Side-chain substitutions in a minibinder against chloramphenicol 3-O-phosphotransferase

The binder covers a helical surface of chloramphenicol 3-O-phosphotransferase from Rhizobium, where a strip of leucines, isoleucines and threonines runs beside a lysine-rich segment. The 94-residue minibinder meets this surface mainly through its first and third helices.

Target sequence: MAKPSKPKKPAKINVSDEGMKSHTDALLAHTFALKENTATLEALAELISGTEKGCCTVTYDGLKRDDQFPGYTKIQCIKKAKELGGTADWLPGECAQ

Starting design: SDEEERRKFKKIIKIVKKLIKNFDKAYKLVKEEEEEDEDDDDLEIKLSIIRTILNALKELLKLLKRNGDPSSDETKDIVADIIEDAKKLLRKSA

All structures and effects on binding are computed by a predictive model, not measured. Each variant is made from the best design so far and compared with it.

The first variant, N22Q, alters a helix 1 asparagine that hydrogen-bonds to target Asn37. Predicted binding is unchanged. Gln22 only grazes target Asn37 and Thr40, so the hydrogen bond appears dispensable.

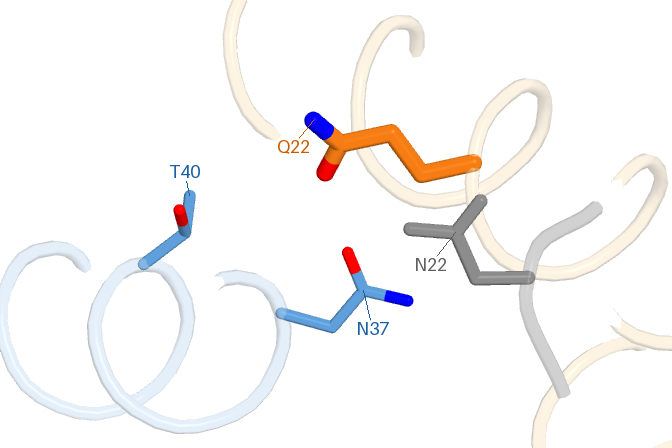
N22Q beside target Asn37 and Thr40, with the old side chain gray, the new one orange and target residues blue. These views use one predicted model apiece and draw its polar contacts as dashes; the discussion ignores those that don't recur across predictions.

F23M replaces the neighboring ring, which rests on target Asn37 and Leu41. The variant is inferior by the score. The model cannot place it reliably, so contacts offer no explanation, although a flexible methionine may fill the space less well than a rigid ring.

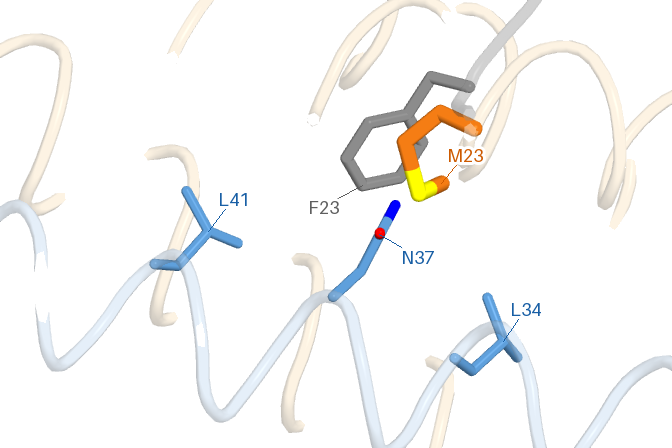
F23M with target Leu34, Asn37 and Leu41.

In helix 2, L60M changes a leucine at the margin of target Leu44. The substitution is computed to be neutral. Methionine only skims target Leu44 and Ile48, suggesting a peripheral position.

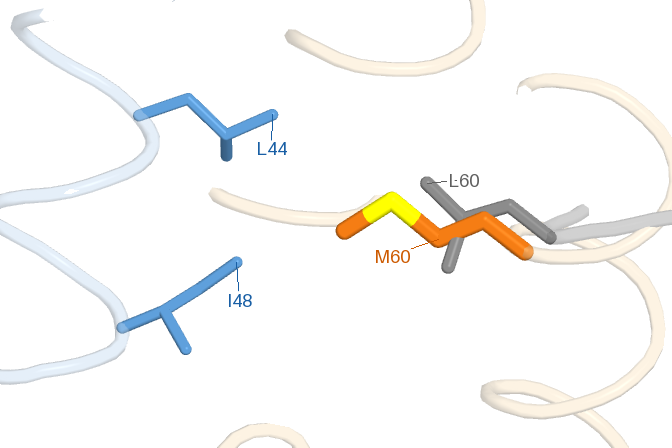
L60M near target Leu44 and Ile48.

A80V enlarges a helix 3 alanine lying against target Lys79. Predicted binding is improved, and the substitution is carried forward. Val80 meets target Ile78, Lys79 and Lys82, probably burying more nonpolar surface, since lysine stems can pack much as hydrophobic side chains do.

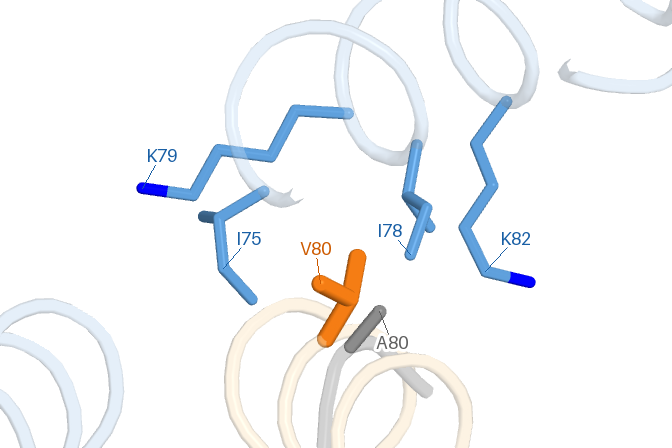
A80V among target Ile75, Ile78, Lys79 and Lys82.

V30A trims a helix 1 valine that brushes target His30. By the model, binding is about as likely as before. Alanine has no lasting contact, but there was apparently little to lose.

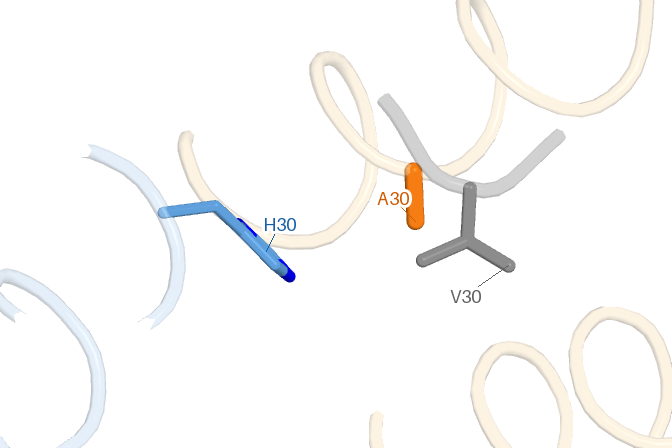
V30A beside target His30.

K8L replaces a helix 1 lysine that lies on target Leu47 and hydrogen-bonds to its backbone. Predicted binding holds level. Leu8 settles against target Thr51 instead, and a salt bridge forms from binder Glu5 to target Lys53 while one from binder Asp73 to target Lys74 disappears. Such gains and losses may cancel.

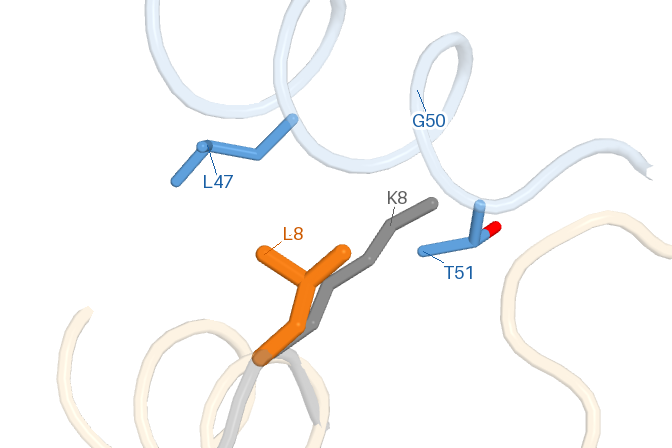
K8L with target Leu47, Gly50 and Thr51, the old binder superimposed on the new pose.

E84A removes a helix 3 glutamate that leans on target Lys82. The two designs are comparable by the score. Ala84 makes no stable contact, which suggests that the glutamate gives little net benefit.

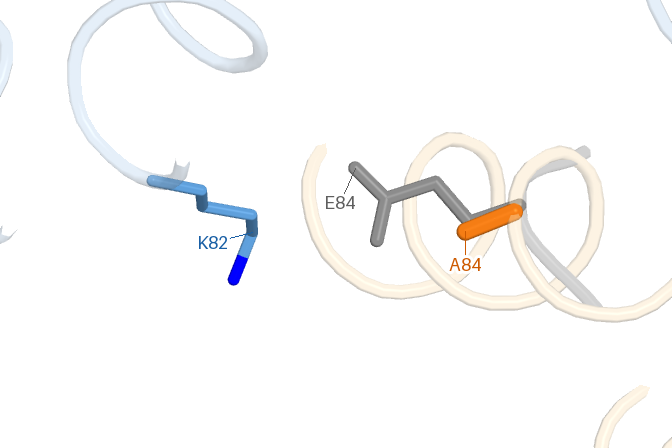
E84A beside target Lys82.

V30L and E33Q together alter helix 1 residues that lightly touch target His30 and Leu27, respectively. Predicted binding is unchanged. Leu30 now sits against the histidine, while Gln33 remains marginal. With alanine also tolerated, position 30 seems fairly indifferent to size.

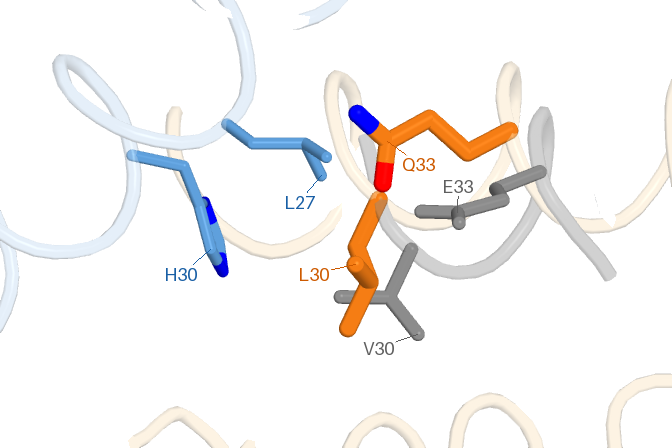
V30L and E33Q with target Leu27 and His30.

D37E lengthens a binder loop residue just within reach of target Lys9. The computed effect is negligible. Glutamate keeps the charge but finds no regular partner, as might be expected outside the main interface.

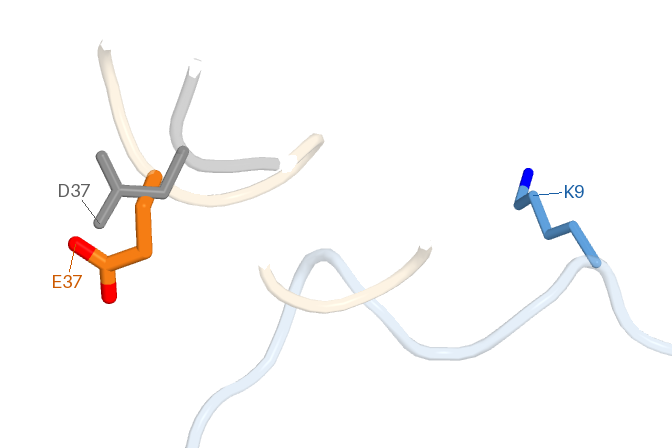
D37E near target Lys9.

L90I changes a helix 3 leucine seated on target Leu34, Lys35 and Thr38. The variant is about equally likely to bind, by the model. Isoleucine keeps the same partners, so this patch seems to accept either branching pattern.

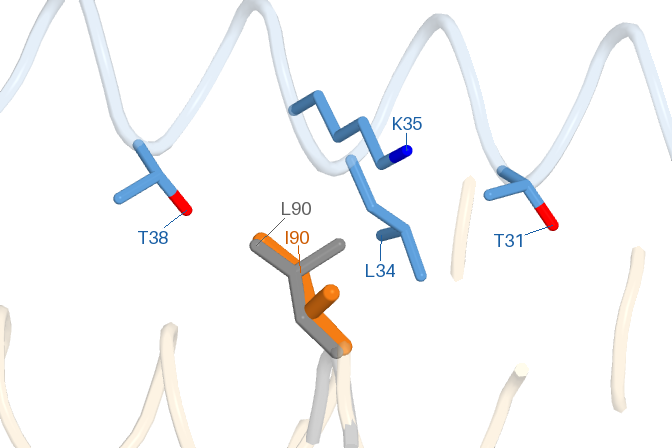
L90I with target Thr31, Leu34, Lys35 and Thr38.

A86L enlarges a helix 3 alanine in light contact with target Thr38 and Leu41. Predicted binding is greatly reduced. Leu86 presses on target Thr38, but packing is lost elsewhere, including binder Phe23 against target Leu41 and binder Ile83 against target Glu42. The added bulk probably props the helices apart, so light contact need not mean spare room.

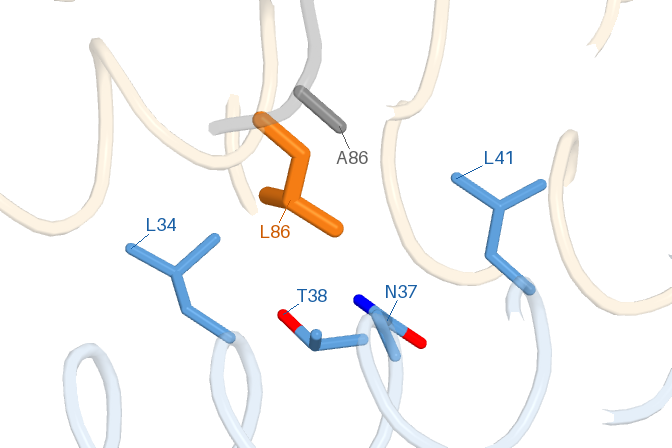
A86L with target Leu34, Asn37, Thr38 and Leu41.

E84N returns to the binder glutamate resting on target Lys82. This variant is superior by the score and becomes the best design so far. Asn84 only brushes the lysine, while binder Asn22 gains packing against target Asn37. Removing the charge cannot be the whole reason, because alanine was neutral here, and the contacts leave the gain unexplained.

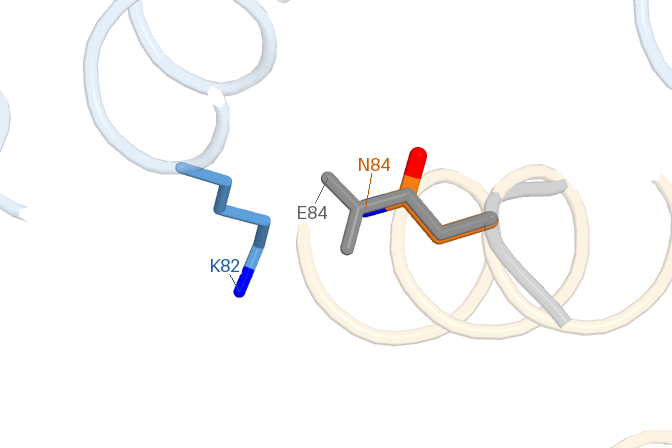
E84N beside target Lys82.

The next variant pairs L29F in helix 1 with P70S in a loop, where the old residues graze target His30 and Ile48, respectively. The pair is computed to be favorable, and both are kept. Phe29 spreads over target Ala26, Leu27 and His30, whereas Ser70 stays marginal. The broad ring is a plausible cause, but neither substitution is tested alone.

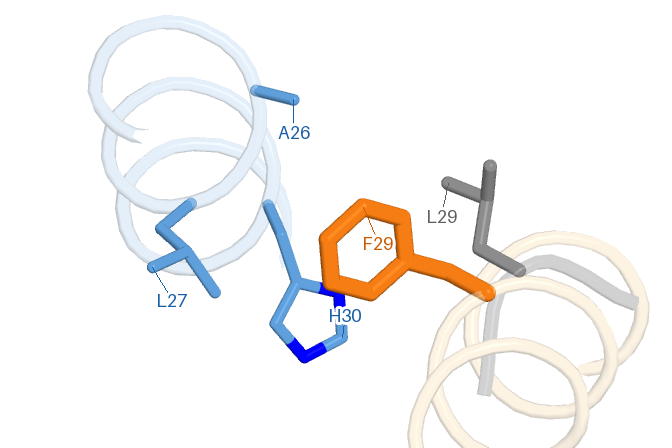
L29F with target Ala26, Leu27 and His30.

D81G and I83V both fall in helix 3, where Asp81 forms a salt bridge with target Lys82 and Ile83 lies against target Leu41 and Glu42. By the model, this variant is far less likely to bind. Val83 keeps those partners, but Gly81 loses the bridge, and binder Lys76 loses packing on target Ile48, Lys74 and Ile75. The missing charge, glycine's tendency to loosen helices and the smaller valine could each contribute.

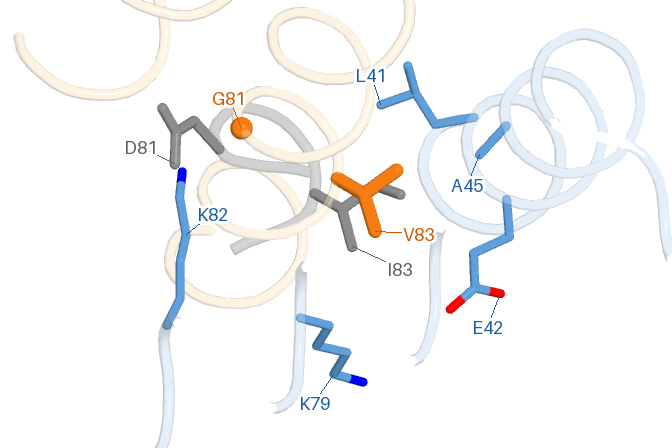
D81G and I83V with target Leu41, Glu42, Ala45, Lys79 and Lys82.

K76A shortens a helix 3 lysine that contacts target Ile48, Lys74, Ile75 and Ile78. Predicted binding is improved, and the alanine is retained. It only skims target Ile48, Ser49, Ile75 and Ile78, while binder Val79 gains contact with target Leu44. Removing a long, positive side chain near the target's lysines may ease crowding or repulsion.

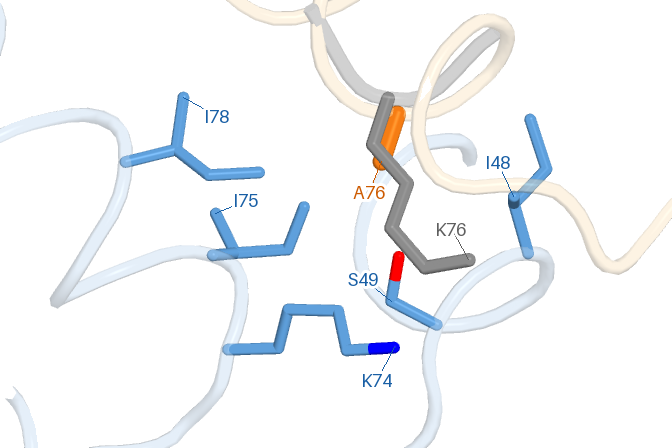
K76A among target Ile48, Ser49, Lys74, Ile75 and Ile78.

V80Q replaces the valine now nestled among target Ile75, Ile78, Lys79 and Lys82. The substitution is computed to be strongly unfavorable. No dependable pose emerges, but valine's advantage over both alanine and glutamine suggests a site that needs filling with a compact, nonpolar group.

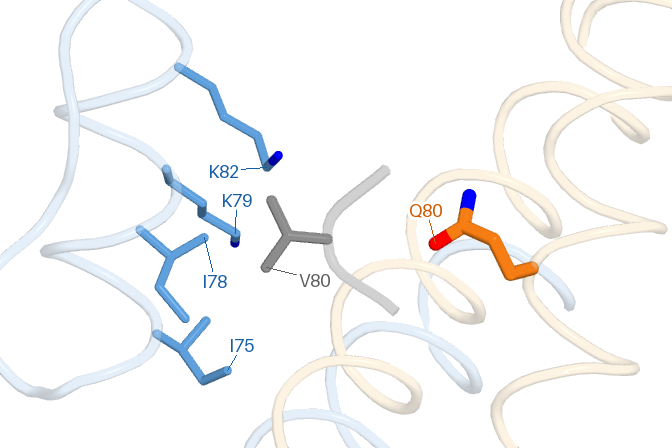
V80Q with target Ile75, Ile78, Lys79 and Lys82, the variant superimposed on the earlier design's pose.

L90F puts a ring in place of the leucine on target Leu34, Lys35 and Thr38. The result is inferior by the score. Phe90 keeps the first two partners but loses the threonine. Since isoleucine preserved that contact and was neutral, an aliphatic shape probably fits better.

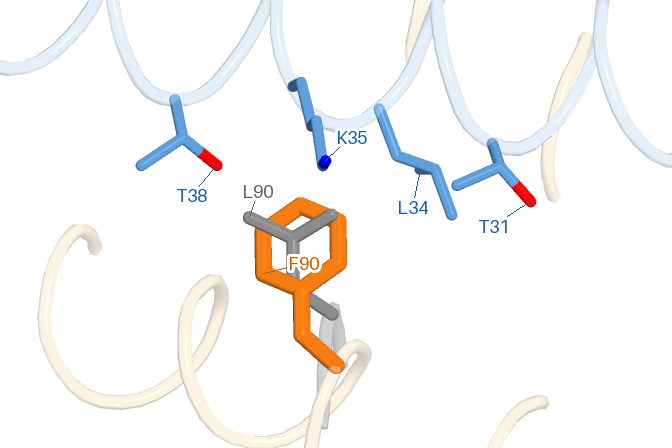
L90F with target Thr31, Leu34, Lys35 and Thr38.

E33M, at a helix 1 glutamate that brushes target His23, is combined with L90I, at the leucine on target Leu34, Lys35 and Thr38. Predicted binding is unchanged. Ile90 again preserves its partners, and Met33 reaches target Leu27, an edge contact that seems to add little.

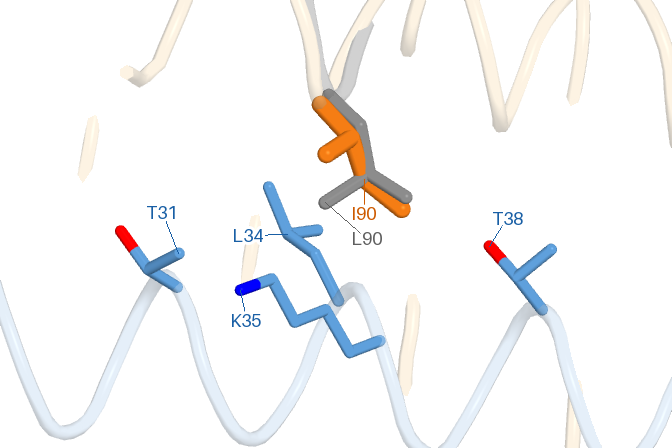
L90I, from the paired variant, with target Thr31, Leu34, Lys35 and Thr38.

The best design overall carries L29F, P70S, K76A, A80V and E84N. Its interface is modelled with confidence, and its predicted binding is greatly improved over the start.

Final design: SDEEERRKFKKIIKIVKKLIKNFDKAYKFVKEEEEEDEDDDDLEIKLSIIRTILNALKELLKLLKRNGDSSSDETADIVVDIINDAKKLLRKSA

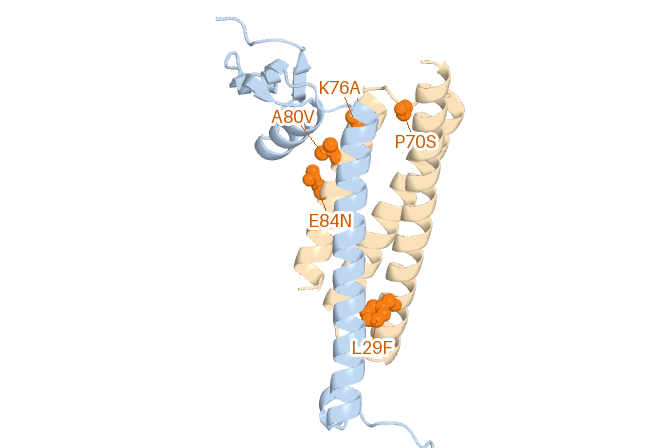
The final complex, with the target pale blue, the binder pale orange and side chains that differ from the start as orange spheres.

The predictions favor a binder that covers the target's nonpolar strip, from Leu34 to Ile48, with closely fitted hydrophobic side chains. Binder helix 1 supplies Ile12, Ile15, Val16, Leu19 and Phe23, and helix 3 supplies Val79, Ile82, Ile83, Leu89 and Leu90, though most of these are never varied. Phenylalanine is preferred to methionine at binder position 23, and a ring at 29, tested only alongside Ser70, extends coverage toward target Ala26. Facing the lysine-rich helix, the model favors alanine at 76, valine at 80 and, for unclear reasons, asparagine at 84. Salt bridges border this core, joining binder Asp73 to target Lys74, binder Asp77 and Asp81 to target Lys82, and binder Lys87 to target Glu42.

The predictions argue against leucine's bulk at binder position 86, a long polar side chain at 80, a ring at 90, and glycine at 81 combined with valine at 83. Peripheral positions such as 30, 33, 37 and 60 tolerate the substitutions tried without benefit. On this surface, the fit of a side chain appears to matter more than how much of the target it touches.